# Side-chain swaps in an antibody Fv against rubredoxin

The target is rubredoxin from Alcaligenaceae: MQAVALNFPRAASCSANPPAQRSPAAQEAGDEADREFNVWACVLCSFVYDEAEGLPSEGIAPGTRWEDVPEEWCCPDCSAKKSDFEMVKI

The starting Fv, numbered sequentially along its heavy (H:) and light (L:) chains: VH: EVQLVESGGGLVRPGRSLRLSCTVSGFTFSIFAISWVRQAPGKGLEWISFIRTKADSYTKEYAASVKGRFTISRDDSKNIAYLQMNSLKTEDTAVYYCTRLLIIDRGEPYYYLLSVWGQGTTVTVSS VL: DIQMTQSPSSLSASVGDRVTITCRTSQDIDDGLAWYQQKPGKAPKLLIFDATRVLTGVPSRFSGSGSGTVFTLTISSLQPEDFAAYYCQQTYELPITFGQGTRLEIK

The predicted pose of the binder on its target:
Amino acid sequence: MQAVALNFPRAASCSANPPAQRSPAAQEAGDEADREFNVWACVLCSFVYDEAEGLPSEGIAPGTRWEDVPEEWCCPDCSAKKSDFEMVKI
Amino acid sequence: EVQLVESGGGLVRPGRSLRLSCTVSGFTFSIFAISWVRQAPGKGLEWISFIRTKADSYTKEYAASVKGRFTISRDDSKNIAYLQMNSLKTEDTAVYYCTRLLIIDRGEPYYYLLSVWGQGTTVTVSS
Amino acid sequence: DIQMTQSPSSLSASVGDRVTITCRTSQDIDDGLAWYQQKPGKAPKLLIFDATRVLTGVPSRFSGSGSGTVFTLTISSLQPEDFAAYYCQQTYELPITFGQGTRLEIK
């Protein structure tokens, strides 16, 4: 464990972004493809999740709607939970 | 790691001007509304002004107490917001905080939340 | 403008006490209320928004309740680090307004 402890997912308080939760598979096709993409701001810090851009560095493809981001995902900058985010007007 | 840092405070005589700066680091400044809030010595918090983003044509709002004397602005290329304070009065003496304003979209109404605060800069207006 | 009145204006309490601070508004603001803590010489820190949503990292002894025109901040078991001023803010409309503050002192 000590020699490889750092290759495990993050601590239980903030789960790793699961690669198994595929953003395109979680997106509903059809009428939701026409919906305007929204911006979700972390209330605690300045991180923003822009649905149009996704978060490809963590395996979340562009166009992934907020509801399709895993509930255990947390803010990469401050570890805030999804419940600390709000949809905002820019 | 995200910071809003105010500067430009100081001692100034009534009737004079000061410009405060709010320098933002650690994120994309251009997509956030920025607000100023002040706190007179021993008193509570008073909202002063905010400026929205380029996407909203830099819409600005002012509290009645400063409208016509203070001007908010921003330079997105430098990640700086400004508060130009003209015709300063002794009642403008306060710590001035820069804050991130979230305009929360609930369909309607929109909510106005001051989410992240700088540590403030002190303005003293005295003869 | 929406007027915000906090009570009490100041309060002394002992470690372990349950403390309640009330914010009353001049009109119905639904759940559009936030609570801030301000320690001496520091900037305000957001604790709670939408009346009841406690931010990650805020100790679980803090809670918010209320809707409409009467809102409360509760600290269930007061700790020494809770000595601070507390402010409510209505988020419901412009201009942004705050309560006058409650200064909490430890006996």
């Amino acid at each position: 464990m000590q020699a490889v402890a750092l290759n495990f997912p993050r601590a239980a308080s903030c789960s790793a972004n699961p690669p198994a939760q595929r953003s395109p598979a979680a997106q509903e096709a059809g009428d939701e493809a026409d919906r305007e993409f929204n911006v979700w701001a972390c209330v605690l810090c300045s991180f923003v999740y822009d649905e149009a851009e996704g978060l490809p560095s963590e395996g979340i493809a562009p166009g992934t709607r907020w509801e399709d981001v895993p509930e255990e995902w947390c803010c990469p900058d401050c570890s805030a939970k999804k419940s600390d985010f709000e949809m905002v007007k820019i | 790691e995200v910071q809003l840092v105010e500067s430009g405070g100081g001692l100034v005589r009534p009737g004079r001007s000061l410009r405060l700066s709010c320098t933002v680091s650690g994120f994309t400044f251009s997509i956030f509304a920025i607000s100023w809030v002040r706190q007179a010595p021993g008193k509570g918090l008073e909202w002063i002004s905010f400026i929205r983003t380029k996407a909203d044509s830099y819409t600005k709002e002012y509290a009645a107490s400063v409208k016509g004397r203070f001007t908010i602005s921003r330079d997105d290329s430098k990640n700086i917001a400004y508060l130009q304070m003209n015709s300063l009065k002794t009642e403008d003496t306060a710590v001035y905080y820069c804050t991130r304003l979230l305009i929360i979209d609930r369909g309607e109404p929109y909510y106005y939340l001051l989410s992240v605060w700088g540590q403030g800069t002190t303005v003293t207006v005295s003869s | 403008d929406i007027q915000m009145t906090q009570s009490p204006s100041s309060l002394s309490a002992s470690v372990g006490d349950r403390v309640t601070i009330t914010c009353r508004t001049s009109q119905d603001i639904d759940d559009g209320l936030a609570w801030y803590q301000q320690k001496p010489g520091k900037a305000p820190k957001l604790l709670i928004f939408d009346a009841t949503r406690v931010l990650t990292g805020v100790p679980s002894r803090f809670s918010g309740s209320g809707s409409g025109t009467v809102f409360t901040l509760t600290i269930s078991s007061l700790q020494p680090e809770d000595f601070a001023a507390y402010y409510c803010q209505q988020t419901y409309e412009l201009p942004i307004t705050f309560g006058q503050g409650t200064r909490l002192e430890i006996k």

All structures and effects here are computed from models of the binding interface, not measured.

## Variant 1: methionine in place of H:Arg100, leucine in place of H:Ile104

The pair is computed to be about neutral, so the template, meaning the best design so far, remains the starting Fv. H:Arg100 hydrogen bonds to the backbone of the target's Cys42 and Cys45 (target residues carry no prefix). Methionine loses these bonds and only grazes Ser46, while leucine keeps the contact with Glu86. A new hydrogen bond from H:Ser115 to Ser46 may compensate.

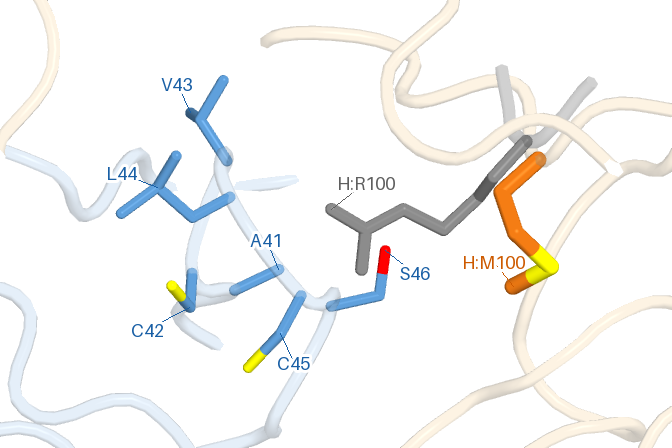
Methionine in place of H:Arg100 near Cys42, Cys45 and Ser46, with the old side chain gray, the new one orange and target residues blue. In every panel, a dashed line is a polar contact in that particular model; the description keeps to bonds found in a majority of the models.

## Variant 2: glycine in place of H:Ile103

By the model, this variant is far less likely to bind. Isoleucine rests against Lys89, and their backbones share a hydrogen bond. With glycine, the complex cannot be placed reliably. Glycine could make the same backbone bond, so the loss probably reflects missing packing or a floppier loop.

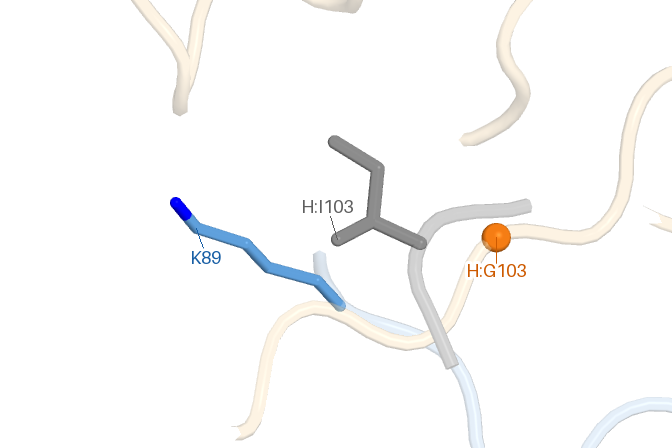
Glycine in place of H:Ile103, beside Lys89.

## Variant 3: phenylalanine in place of H:Asp105

This swap is expected to make little difference. Phenylalanine keeps the backbone hydrogen bond and packing with Met87, losing only the contact with Lys89. A position that works through its backbone can plausibly accept very different side chains.

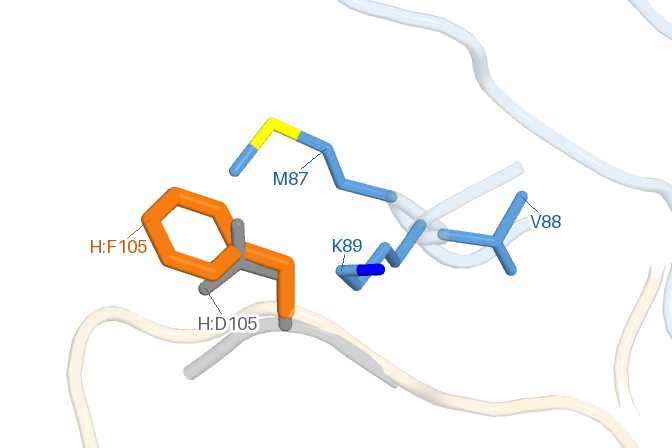
Phenylalanine in place of H:Asp105, near Met87, Val88 and Lys89.

## Variant 4: tyrosine in place of H:Phe32, glutamine in place of H:Ile103

Predicted binding stays about level. Tyrosine trades packing against Ser46 and Val48 for a hydrogen bond to the Ser46 backbone. Glutamine keeps the backbone bond to Lys89 without packing against it, which suggests that glycine's main problem is flexibility. Elsewhere, H:Asp56 gains a salt bridge to Lys89 and H:Thr53 lets go of Ile90, so gains and losses may cancel.

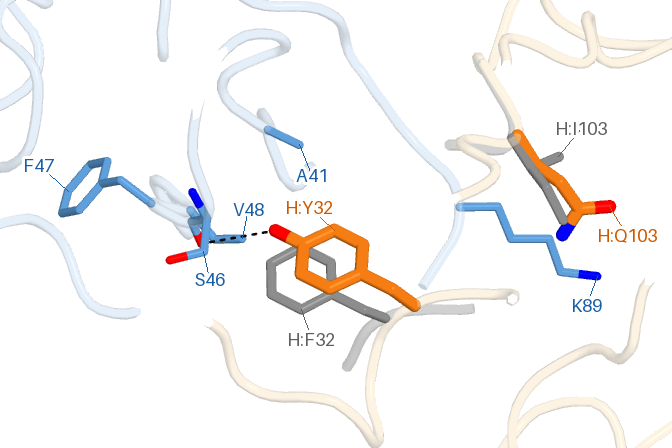
Tyrosine in place of H:Phe32 and glutamine in place of H:Ile103, with Ser46, Val48 and Lys89.

## Variant 5: isoleucine in place of L:Thr56

The swap is expected to hurt. Threonine hydrogen bonds to Asp84 through both backbone and side chain. Isoleucine leans on Leu44 instead, and L:Leu55 also loses touch with Asp84. A hydroxyl suits a carboxylate, and the new hydrophobic contact apparently cannot replace it.

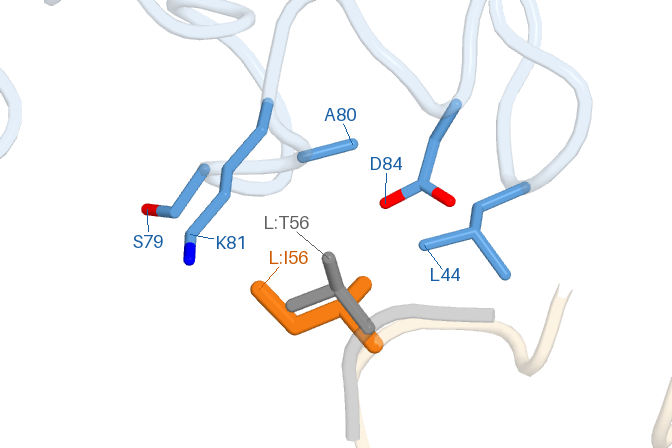
Isoleucine in place of L:Thr56, near Leu44 and Asp84.

## Variant 6: alanine in place of H:Phe27, isoleucine in place of H:Tyr110

The model finds this variant about as likely to bind as the template. Alanine gives up most of the contact with Ser46, while isoleucine takes over tyrosine's packing against Lys89. Neither ring seems essential.

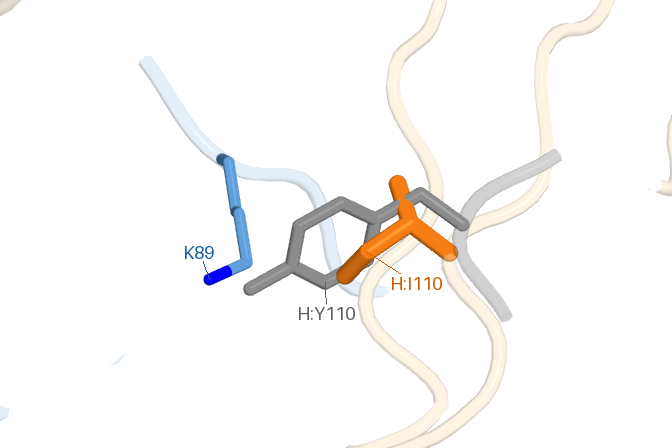
Isoleucine in place of H:Tyr110, beside Lys89.

## Variant 7: tryptophan in place of H:Phe27, phenylalanine in place of H:Leu113

Together these swaps are computed to be unfavorable. The original residues touch Ser46 and Val43, respectively, but the variant's structure is too uncertain to read. Both side chains grow, so crowding is possible at either site.

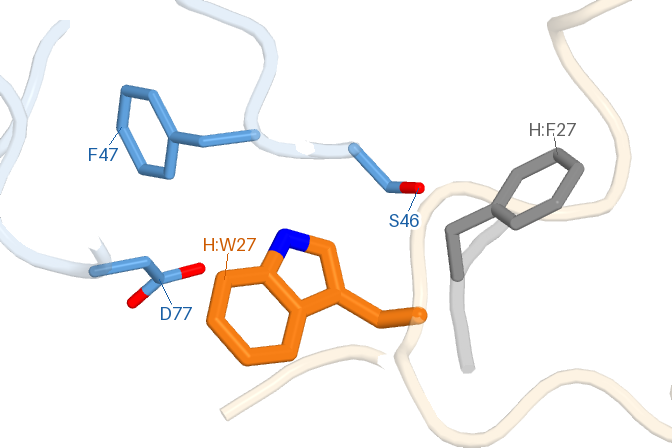
Tryptophan in place of H:Phe27, near Ser46, Phe47 and Asp77.

## Variant 8: asparagine in place of H:Asp105, valine in place of L:Thr56

This pair is expected to hurt badly. No dependable structure shows what becomes of the old contacts with Met87, Lys89 and Asp84. Valine resembles threonine without its hydroxyl, and variant 5 makes it the likelier cause, though asparagine may contribute.

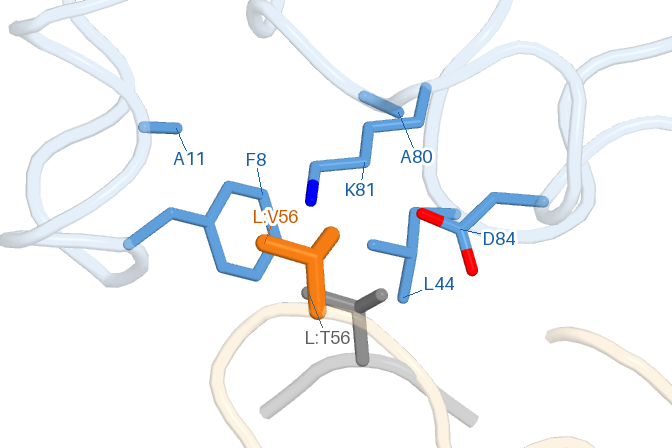
Valine in place of L:Thr56, near Leu44, Lys81 and Asp84.

## Variant 9: lysine in place of H:Ser115

The computed effect is close to neutral. Lysine keeps serine's contact with Val43 and adds hydrogen bonds to the backbone of Cys42, Val43 and Cys45. Other contacts form at Leu44 and Ile90, but some packing at Ser46 and Val48 disappears, perhaps offsetting the gains.

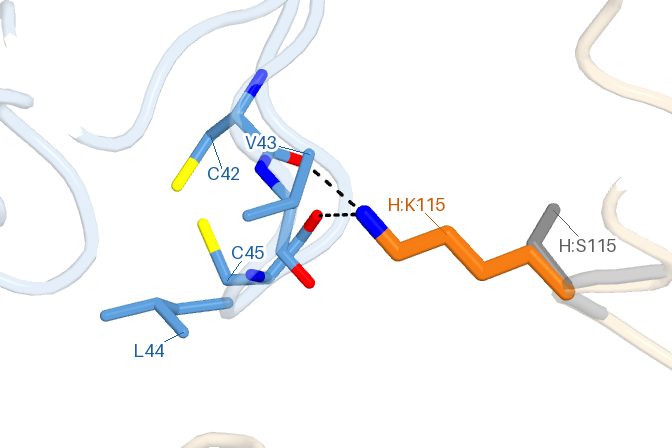
Lysine in place of H:Ser115 near Cys42, Val43 and Cys45, with the old binder overlaid on the new pose.

## Variant 10: tyrosine in place of H:Ile31

This variant is more likely to bind, by the model, and becomes the template. Tyrosine retains isoleucine's contacts with Val48 and Ile90, extends to Val39 and Asp50, and hydrogen bonds to Asp50. It probably fits because its ring covers a hydrophobic patch while its hydroxyl meets the neighboring acid.

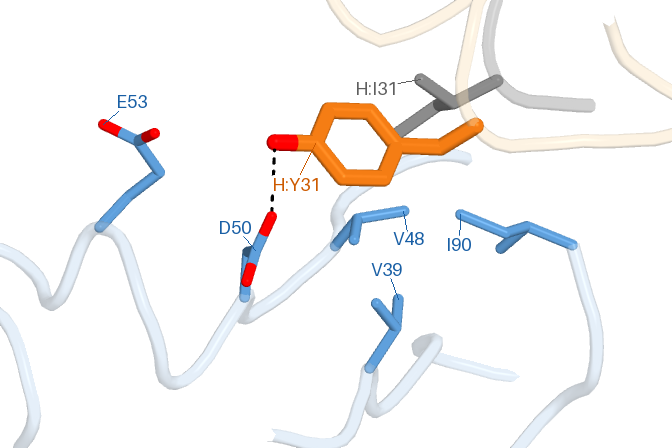
Tyrosine in place of H:Ile31, with Val39, Val48, Asp50 and Ile90.

## Variant 11: leucine in place of both H:Phe27 and L:Phe49

The swaps are expected to help, and both join the template. Position H:27 now lacks a stable target contact with either side chain, and L:Leu49 only brushes Val43 and Glu86, where phenylalanine packs. The benefit may be indirect: H:Arg52 gains a hydrogen bond to the Ile90 backbone, and H:Leu102 reaches Ala41. Neither swap can be credited alone.

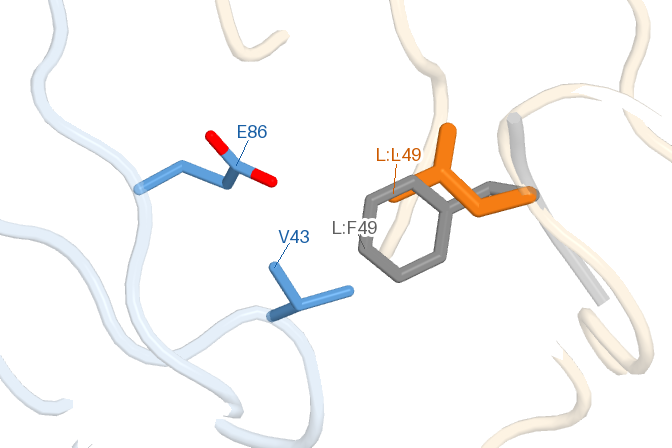
Leucine in place of L:Phe49, near Val43 and Glu86.

## Variant 12: threonine in place of H:Tyr31

Threonine is computed to be unfavorable. It touches Ile90 but loses Val39, Val48 and Asp50. Since it also has a hydroxyl, tyrosine's advantage seems to require the ring's reach and surface.

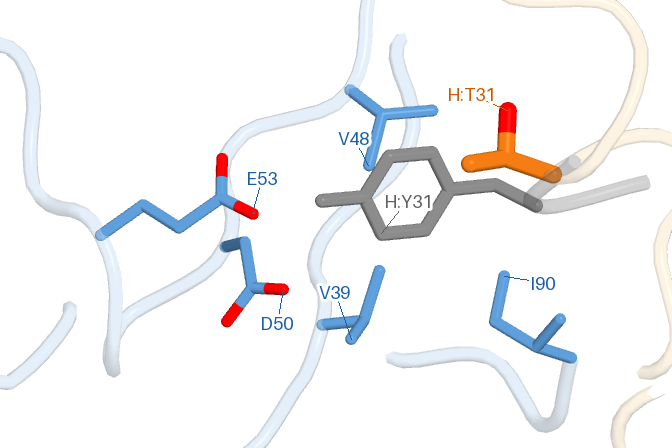
Threonine in place of H:Tyr31, with Val39, Val48, Asp50 and Ile90.

## Variant 13: tryptophan in place of both H:Thr53 and H:Asp105

Binding becomes far less likely in the model. H:Trp53 lies against Lys89 and Ile90 but lacks threonine's hydrogen bond to the Ile90 backbone, and H:Arg52 loses its bond there too. H:Trp105 holds Met87 as the tolerated phenylalanine does. Bulk at H:53 is therefore the stronger suspect, although it is not tested alone.

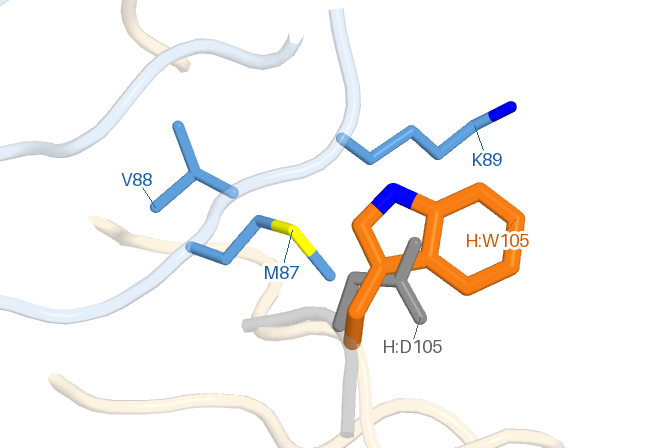
Tryptophan in place of H:Asp105, near Met87, Val88 and Lys89.

## Variant 14: glycine in place of H:Ser30, tyrosine in place of L:Asp50

The pair is expected neither to help nor to hurt much, and the template stands. Glycine drops a faint contact with Ile90. Tyrosine removes a negative charge near Glu86 and supplies packing and a hydrogen bond there. However, H:Arg106 loses its salt bridge to Glu86, which may cancel the benefit.

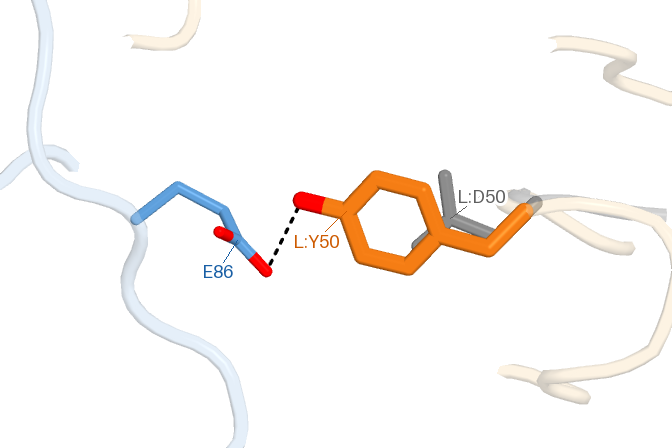
Tyrosine in place of L:Asp50, beside Glu86.

## Variant 15: tyrosine in place of H:Pro109, arginine in place of H:Tyr111

These swaps are computed to be favorable and enter the template. Neither position holds a lasting target contact before or after. Elsewhere, H:Asp105 loses its packing with Lys89, and H:Arg52 comes near that residue's like charge. The contacts do not explain the gain.

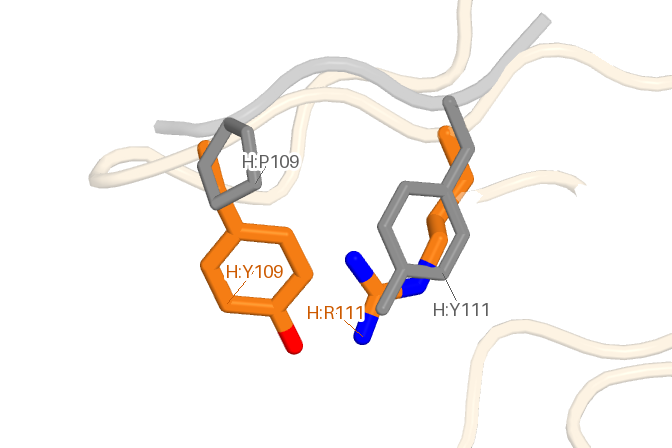
Tyrosine in place of H:Pro109 and arginine in place of H:Tyr111, with no target residue close enough to draw.

## Variant 16: tyrosine in place of H:Ile103, lysine in place of H:Ile104

The model rates this variant much less likely to bind. Tyrosine loses both the backbone bond and the packing with Lys89, and the binder shifts on the target. Lysine scarcely reaches Glu86, which isoleucine contacts. Placing an opposite charge nearby does not guarantee a salt bridge.

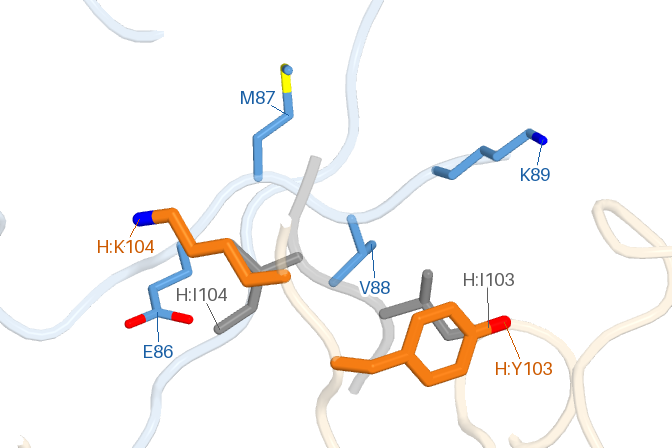
Tyrosine in place of H:Ile103 and lysine in place of H:Ile104, along Glu86 to Lys89.

## Variant 17: leucine in place of H:Thr53, serine in place of L:Leu49

The combination is expected to hurt. H:Leu53 still touches Ile90 but loses the hydrogen bond to its backbone, and serine gives up the contact that L:Leu49 makes with Glu86 in this template. Either could matter, though variants 1 and 4 lose the same hydrogen bond without a net penalty.

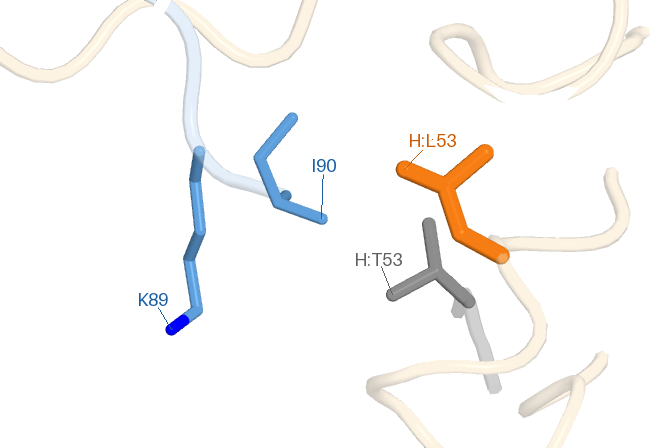
Leucine in place of H:Thr53, near Lys89 and Ile90.

## Variant 18: phenylalanine in place of H:Leu102

This swap is computed to be strongly unfavorable. Phenylalanine keeps leucine's contacts with Ala41, Val43 and Val88 and adds Cys42 and Glu86. Meanwhile, Ser46 loses its hydrogen bonds with H:Gln3 and its packing with H:Phe32. The ring probably overfills its site and displaces other parts of the interface.

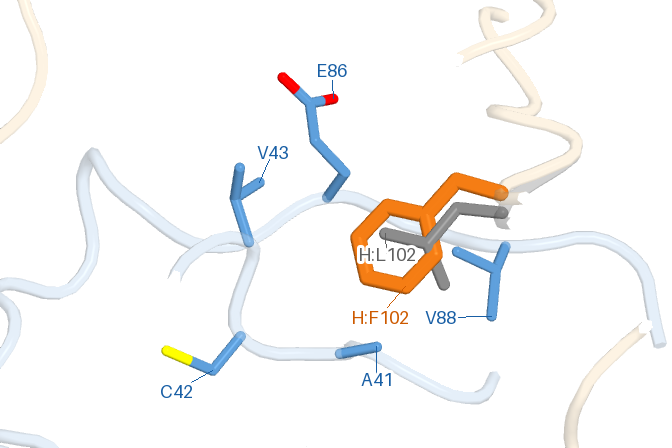
Phenylalanine in place of H:Leu102, among Ala41, Cys42, Val43, Glu86 and Val88.

## The final design and what the target favors

Variant 15 is the best overall and, by the model, far more likely to bind than the start. It carries H:Leu27, H:Tyr31, H:Tyr109, H:Arg111 and L:Leu49.

Its sequence: VH: EVQLVESGGGLVRPGRSLRLSCTVSGLTFSYFAISWVRQAPGKGLEWISFIRTKADSYTKEYAASVKGRFTISRDDSKNIAYLQMNSLKTEDTAVYYCTRLLIIDRGEYYRYLLSVWGQGTTVTVSS VL: DIQMTQSPSSLSASVGDRVTITCRTSQDIDDGLAWYQQKPGKAPKLLILDATRVLTGVPSRFSGSGSGTVFTLTISSLQPEDFAAYYCQQTYELPITFGQGTRLEIK

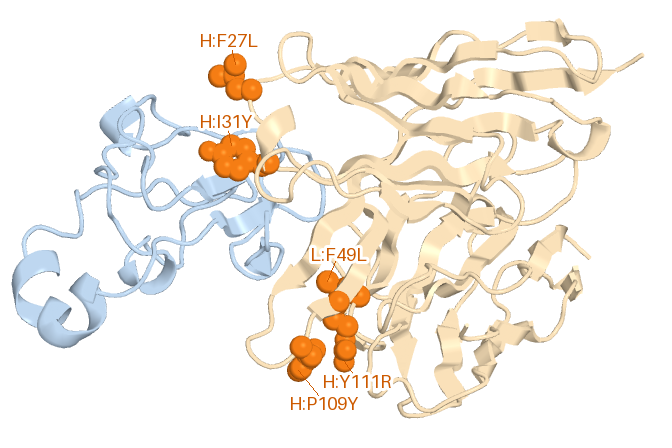
The final complex, with the target pale blue, the binder pale orange and side chains that differ from the start as orange spheres.

The predictions favor a heavy-chain loop whose backbone pairs with Lys89 and Met87 through H:103 and H:105. Isoleucine suits H:103, with glutamine tolerated in one pair, while H:105 accepts aspartate or phenylalanine. They also favor leucine at H:102 against Ala41, Val43 and Val88, tyrosine at H:31 to span the hydrophobic patch and reach Asp50, and threonine at L:56 to hydrogen bond with Asp84. With less certainty, they prefer a small polar residue at H:53. The leucines at H:27 and L:49 are supported only as a pair, as are H:Tyr109 and H:Arg111.

The predictions argue against glycine at H:103, phenylalanine at H:102, a short side chain at H:31 and hydrophobic replacements at L:56. Paired swaps also warn against bulk at H:53, enlarging H:27 and H:113 together, and combining tyrosine at H:103 with lysine at H:104.